Biochemist: What is the target?

Structural biologist: The recombination enhancement RecA-dependent nuclease, or possibly one domain of it. The site is mostly helical, with both acidic and hydrophobic side chains. All structures and binding effects here are model predictions, not experimental findings.

Biochemist: Our binder is a nanobody, numbered sequentially along its chain.

Target: MATKAEKEWMNRVSEIGCIVCLNEYGEGSPAEMHHVNAHGMGLRSDNYSVIPLCPAHHRTGGHGVAVHAGKETWEKRFGYEIDLLEQVREILNA

Starting design: DVQLQASGGGSVQAGGSLRLSCVASQNLSPNAVLGWYRQVPGSQRERVALIWRESTRYAGSVEGRFTISRDNAKNSIYLQMNNLKPEDSAVYYCRALGRRSYWGQGTQVTVSS

The predicted pose of the binder on its target:
Amino acid sequence: MATKAEKEWMNRVSEIGCIVCLNEYGEGSPAEMHHVNAHGMGLRSDNYSVIPLCPAHHRTGGHGVAVHAGKETWEKRFGYEIDLLEQVREILNA
Amino acid sequence: DVQLQASGGGSVQAGGSLRLSCVASQNLSPNAVLGWYRQVPGSQRERVALIWRESTRYAGSVEGRFTISRDNAKNSIYLQMNNLKPEDSAVYYCRALGRRSYWGQGTQVTVSS
């Protein structure tokens, strides 16, 4: 379960809106948290490695639209997860 | 893909001013995070100033002295550095961060006491 600090971080992340919609269309949309680098790693850093994705870009949009429907094709189209994660982190530090 | 060309560094006496420029080879997304970072040999690259849309943030050590700005028509990012101190001496790198992360090659700033 996320700590208070991690919950506050994830709330700030969600306020950006979908990072793909932001980059492609200029405005974020209501977003879910997508964990970058899969679970099972060191727990302290896991909940800070999140990017905000709308349901379509996260899970429901199909191949080439949702990251869960094909990460390689998604990354070619929308950017690497690690770059988007860094973008989110720097947005919150700006 | 995107090339960032940093310039404007040089040598200056303490208390002086410099203006760094960074020009992108292609249009930068208005929603990309743009920034200036610096590195002293033997240390990690550190954040100096960020701009995202109308929001700016500065390292505490430079706040009030440095100003980041962008000119979307010229695909350029600027760092105005006033009241320079010897501890500001470093290589300064610009960065554009959106779908991809791009770094400029760096420009040396040397501040003499």
């Amino acid at each position: 379960m996320a700590t208070k600090a991690e919950k506050e971080w994830m709330n700030r992340v969600s306020e950006i809106g979908c990072i793909v919609c932001l980059n492609e269309y200029g405005e974020g949309s209501p977003a879910e948290m997508h964990h970058v680098n899969a679970h099972g790693m060191g727990l302290r850093s896991d909940n800070y490695s999140v990017i905000p994705l709308c349901p379509a870009h996260h899970r429901t949009g199909g191949h080439g639209v949702a990251v869960h429907a094909g990460k390689e094709t998604w990354e070619k189209r929308f950017g690497y997860e690690i770059d988007l994660l860094e973008q989110v982190r720097e947005i919150l530090n700006a | 893909d995107v090339q960032l060309q940093a310039s404007g560094g040089g040598s200056v006496q303490a208390g002086g001013s410099l203006r760094l420029s960074c020009v992108a080879s292609q249009n930068l997304s208005p929603n990309a995070v743009l920034g200036w970072y610096r590195q002293v040999p033997g240390s990690q690259r550190e954040r100096v100033a960020l701009i995202w849309r109308e929001s700016t943030r500065y390292a505490g050590s430079v706040e009030g002295r440095f100003t980041i700005s962008r000119d979307n028509a010229k695909n350029s990012i600027y760092l105005q550095m006033n009241n320079l101190k010897p501890e500001d001496s470093a290589v300064y790198y610009c960065r554009a961060l959106g779908r991809r992360s791009y770094w400029g090659q760096g420009t040396q700033v040397t501040v003499s006491s």

The first design combines N31R, V33P and L97M. In CDR1, Asn31 touches target Leu22 and Gln87, and Val33 meets Glu90 and Ile91. CDR3's Leu97 lies against target Glu86, Gln87 and Glu90. Do these substitutions improve binding?

Structural biologist: No, predicted binding is far worse, with no reliable pose. Proline may distort the backbone, but the three effects can't be separated.

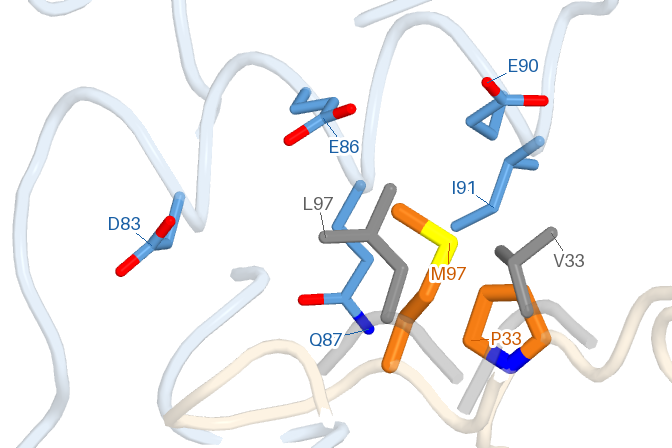
L97M and V33P near target Gln87, Glu90 and Ile91, with old side chains gray, new ones orange and target residues blue. Only one of the repeated predictions is pictured each time, with dashes for its possible hydrogen bonds; the text goes by what most predictions agree on, which may be fewer bonds.

Biochemist: Take L50N, T56I and S101V. In CDR2, Leu50 rests against target Asn93 and Ala94, while Thr56 has no steady partner. CDR3's Ser101 grazes target Asp83. Does this bind less or more avidly?

Structural biologist: Far less avidly, by prediction, and its placement is uncertain. Polar asparagine may be a poor substitute for leucine's hydrophobic surface.

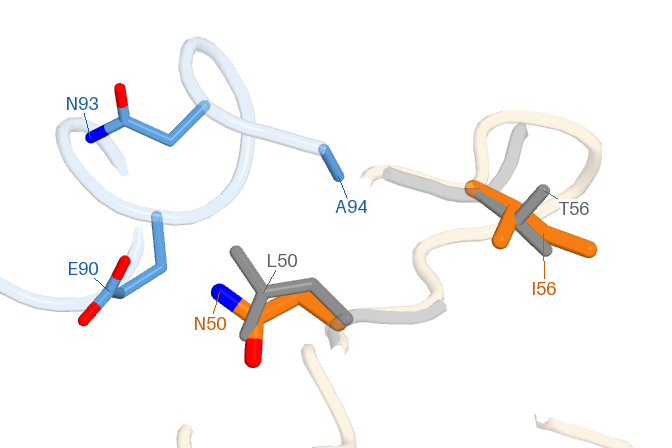
L50N and T56I near target Glu90, Asn93 and Ala94.

Biochemist: I can only budget for improvements. Does V33I with L50F and R99H qualify? Besides the Val33 and Leu50 contacts, it alters CDR3's Arg99, which pairs with target Glu24 and touches Phe78.

Structural biologist: It doesn't; computed binding drops sharply, without a dependable pose. Short, mostly uncharged histidine probably can't maintain the salt bridge, and the other two may cause crowding.

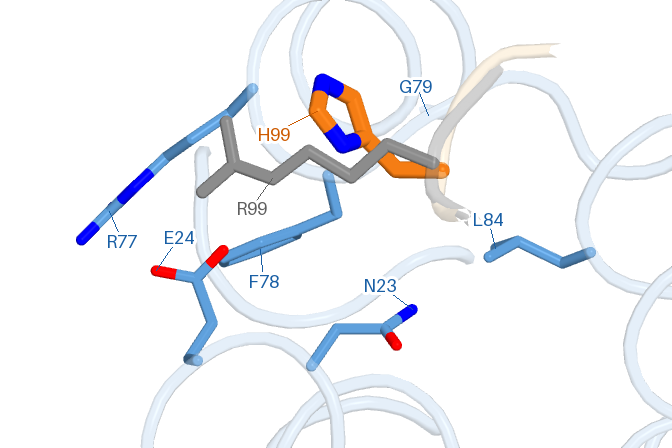
R99H near target Glu24 and Phe78.

Biochemist: CDR2's Ser55 hydrogen-bonds to the backbone of target Ala94. Does S55T help?

Structural biologist: No, it's predicted to be roughly neutral. Threonine rests against Ala94 instead, perhaps trading the bond for comparable packing. The starting sequence remains the working design.

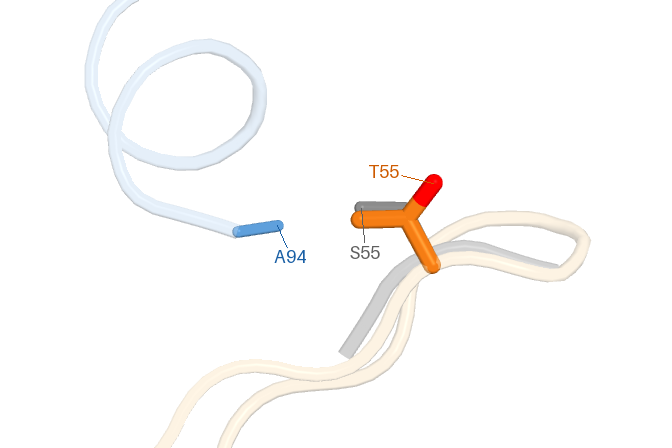
S55T beside target Ala94.

Biochemist: Consider N31T, R53K and R57Y. Asn31 touches target Leu22 and bonds to Gln87 through its backbone. CDR2's Arg53 and Arg57 hydrogen-bond to the backbones of target Gly26 and Asn93, respectively, and Arg57 also touches Ala94. Less or more avid?

Structural biologist: Much more avid in the model, so this becomes the working design. Thr31 keeps the old contacts, reaches target Gly26 and hydrogen-bonds to Asn23. Lys53 only skims the target, Tyr57 leans on target Ala94, and Ser55 loses its bond. Closer packing may outweigh the lost bonds, though no single substitution can take the credit.

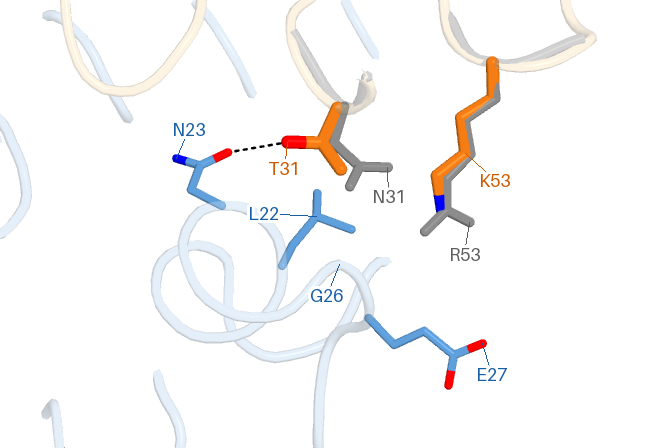
N31T and R53K near target Leu22, Asn23 and Gly26.

Biochemist: Leu50 now sits against target Glu90, Asn93 and Ala94. Would L50Y earn its cost?

Structural biologist: It wouldn't; predicted binding falls steeply and no convincing pose emerges. This substitution stands alone, suggesting that the space suits leucine better than a bulky, polar ring.

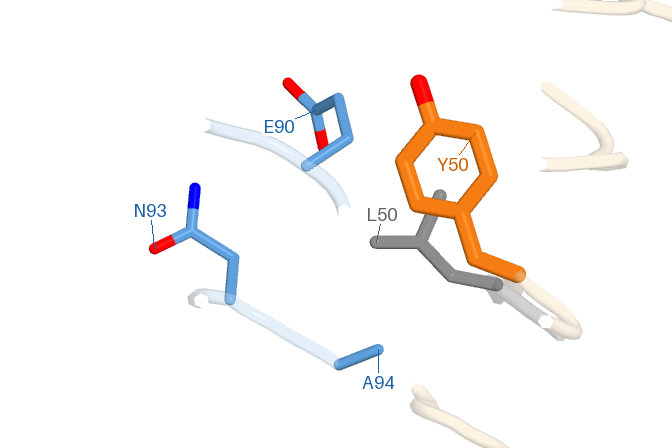
L50Y near target Glu90, Asn93 and Ala94.

Biochemist: Do W52Y, R95Y and L97I improve binding? CDR2's Trp52 covers target Ile91, CDR3's Arg95 forms salt bridges with target Glu86 and Glu90, and Leu97 lines the same helix.

Structural biologist: Yes, the prediction improves, making this the working design. Tyr52 still covers target Ile91, Tyr95 lies against Glu90, and Ile97 adds Asp83 to leucine's contacts. Framework Arg47 loses touch with target Asn93. Together, the new shapes apparently compensate for the lost salt bridges.

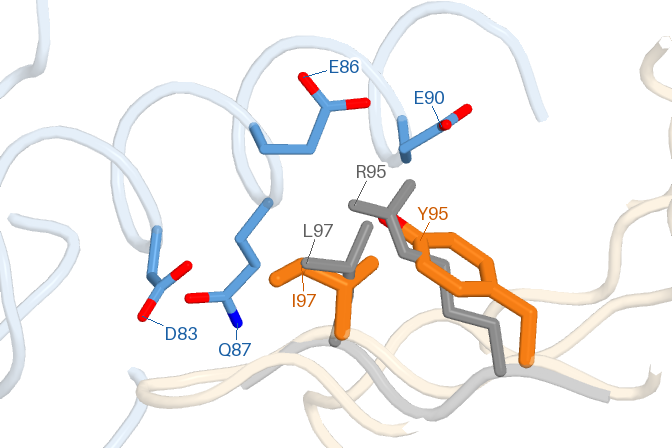
L97I and R95Y near target Asp83, Glu86, Gln87 and Glu90.

Biochemist: What about V33P, I97F and G98Y? Val33 and Ile97 both meet the helix carrying target Glu90, and Gly98 brushes target Asp83, Leu84 and Gln87. Is binding weaker or stronger?

Structural biologist: Predicted to be much weaker, with no trustworthy pose. Two added rings could crowd the helix, and proline is again a suspect.

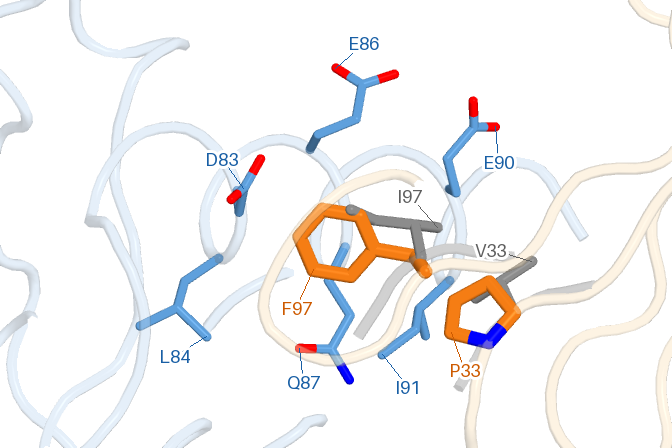
I97F and V33P near target Gln87, Glu90 and Ile91.

Biochemist: Are Y52G, Y95R and R100S worth funding? The tyrosines contact target Ile91 and Glu90, and CDR3's Arg100 touches target Tyr80.

Structural biologist: No, modelled binding plunges, and the pose is unresolved. Arg95 was tolerated earlier, so stripping the side chain from position 52 seems a likelier cause.

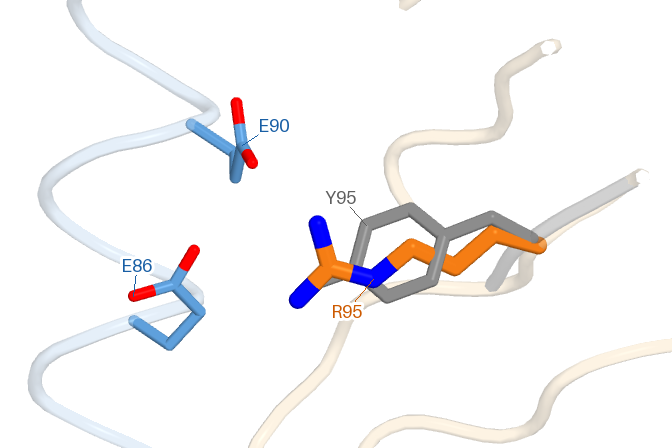
Y95R near target Glu86 and Glu90.

Biochemist: Ser101 only grazes target Asp83. Does S101G improve things?

Structural biologist: No, it makes predicted binding much worse, leaving no reliable pose. The contacts don't explain that; serine may help hold CDR3 in shape.

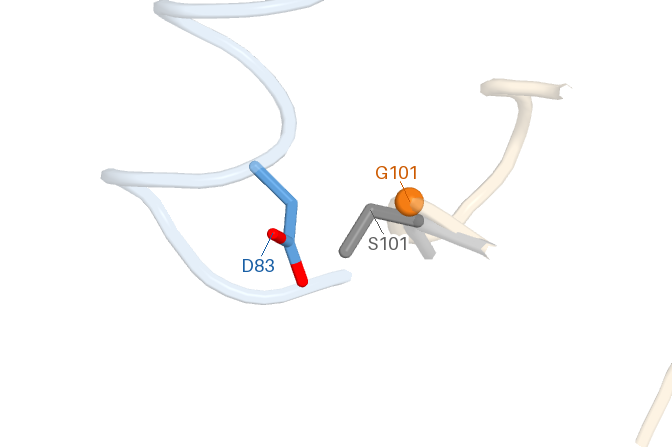
S101G near target Asp83.

Biochemist: Take L50K, Y57F and R100G. Leu50 and Tyr57 both meet target Ala94, and Arg100 touches target Tyr80. Less or more avid?

Structural biologist: Far less, the model says. Lys50 gains a salt bridge to target Glu90 and hydrogen bonds to its backbone and Asn93. But framework Tyr37 loses its bond to Glu90, Phe57 has no steady contact, and Gly100 merely skims target Asp83, which Ile97 releases. Lysine may be displacing an existing partner of the glutamate.

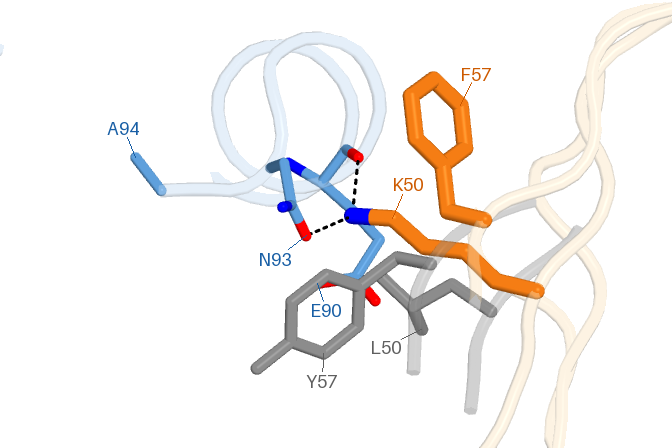
L50K and Y57F near target Glu90, Asn93 and Ala94.

Biochemist: Do Y52M, T56S and G98Q merit the expense? Tyr52 covers target Ile91, while Thr56 grazes target Ala94 and Gly98 brushes the helix.

Structural biologist: They don't; computed binding falls heavily, with no clear placement. Flexible methionine may cover Ile91 less well than a ring.

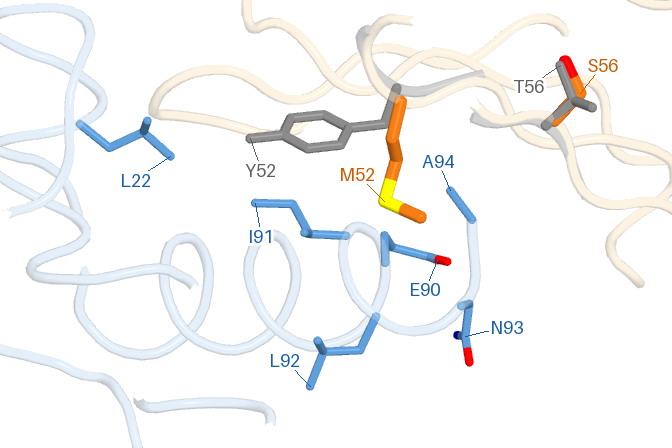
Y52M and T56S near target Ile91 and Ala94.

Biochemist: Do I97T, R99N and R100N strengthen binding? Ile97 lines the target helix, Arg99 pairs with target Glu24, and Arg100 touches target Tyr80.

Structural biologist: No, it's predicted to weaken greatly, and the pose is uncertain. CDR3 gives up hydrophobic surface and positive charge, both plausibly useful here.

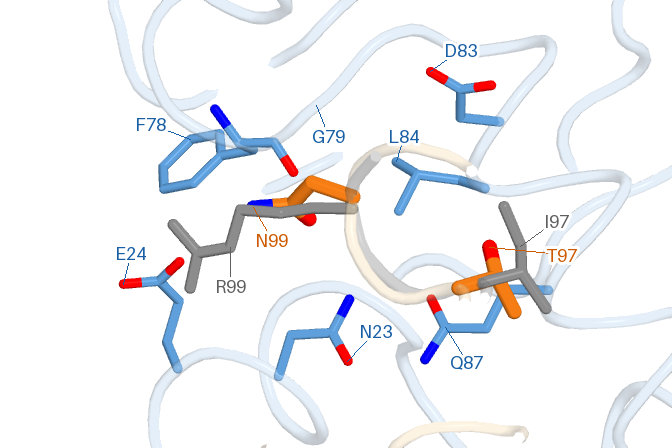
R99N and I97T near target Glu24, Phe78, Asp83 and Gln87.

Biochemist: Y52I, Y95F and S101K replace the residues facing target Ile91, Glu90 and Asp83, respectively. Does the variant hold less or more tightly?

Structural biologist: Much less tightly, by prediction, and in a different pose. Ile52 moves to target Asp83, Phe95 has no steady partner, and Lys101 bonds to the backbone of target Gly26 and pairs with Glu27. The tyrosines may help fix the earlier orientation.

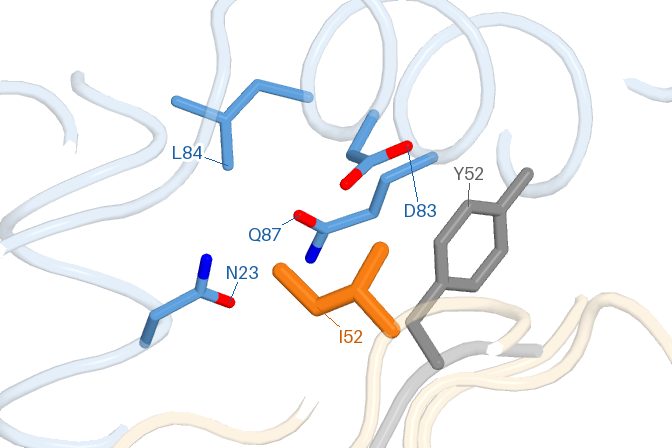
Y52I near target Asp83, Leu84 and Gln87.

Biochemist: Do L50F, Y52L and G98S qualify for my budget? Leu50 and Tyr52 cover the end of the target helix, and Gly98 brushes it further back.

Structural biologist: They don't; expected binding drops far and the nanobody shifts. Phe50 meets target Phe78, Leu52 meets Asp83 and Leu84, and Ser98 grazes Ile91. Changing both CDR2 shapes probably spoils their fit.

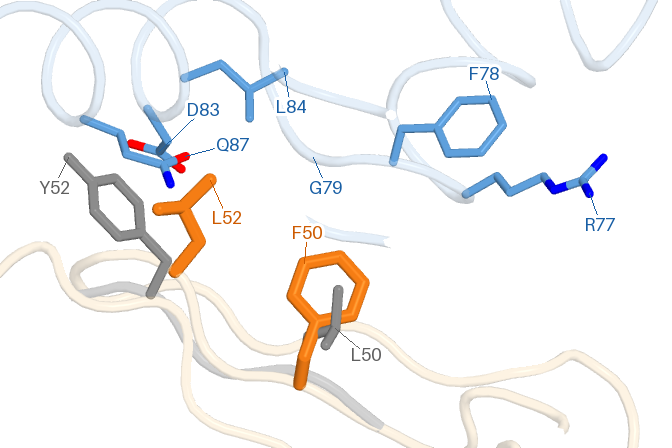
L50F and Y52L near target Phe78, Asp83 and Leu84.

Biochemist: Gly98 lightly touches target Asp83, Leu84 and Gln87. Does G98V alone improve binding?

Structural biologist: Yes, predicted binding improves, and it becomes the working design. Val98 only skims target Asn23 and Gln87, but Arg99 now touches Asn23 and Ser55 regains its bond to target Ala94. Thr31 loses both hydrogen bonds, and Ile97 leaves target Asp83. The effect may be indirect, with a compact branched residue steadying the loop.

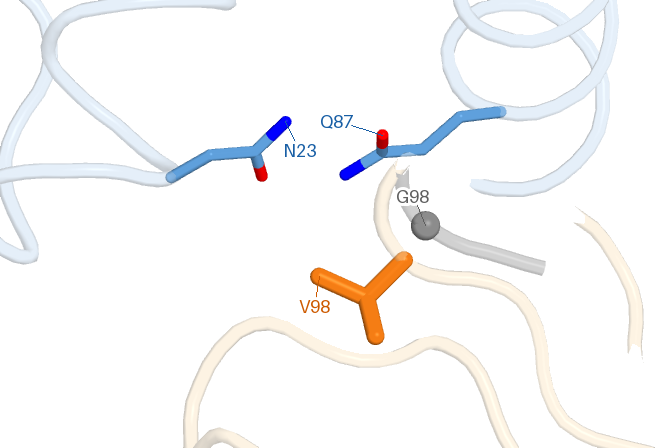
G98V near target Asn23 and Gln87.

Biochemist: Which design is best overall?

Structural biologist: That one, carrying N31T, W52Y, R53K, R57Y, R95Y, L97I and G98V. It has a confidently modelled interface and is predicted to bind far better than the start.

Final design: DVQLQASGGGSVQAGGSLRLSCVASQNLSPTAVLGWYRQVPGSQRERVALIYKESTYYAGSVEGRFTISRDNAKNSIYLQMNNLKPEDSAVYYCYAIVRRSYWGQGTQVTVSS

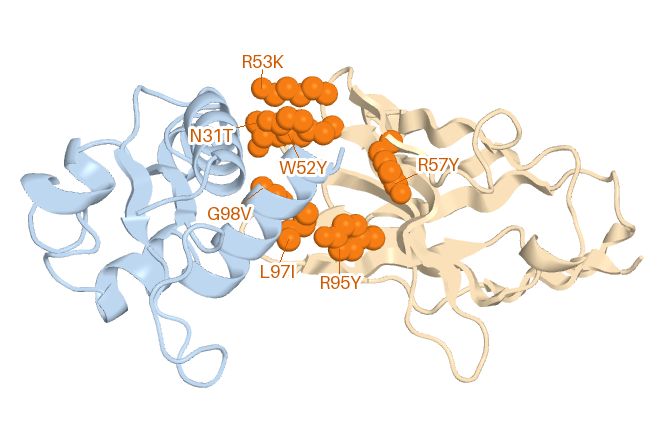
The final complex, with the target pale blue, the binder pale orange and substituted side chains as orange spheres.

Biochemist: So what does this target want?

Structural biologist: The predictions favor a close fit around target Glu90. The binder offers it hydrogen bonds from Tyr37 and Tyr95, a salt bridge from Arg47, and branched hydrophobic side chains at 33 and 97. They also favor leucine at 50, an aromatic ring at 52 over target Ile91, and Ser55 and Tyr57 beside target Ala94. Small Thr31 suits target Leu22 and Gly26, and Arg99 supplies the charge for target Glu24. Valine at 98 and serine at 101 matter despite scant contact.

They argue against tyrosine at 50 and glycine at 101. More tentatively, since these came in combinations, avoid other replacements for Leu50, proline at 33, nonaromatic residues at 52, and losing the arginines at 99 and 100.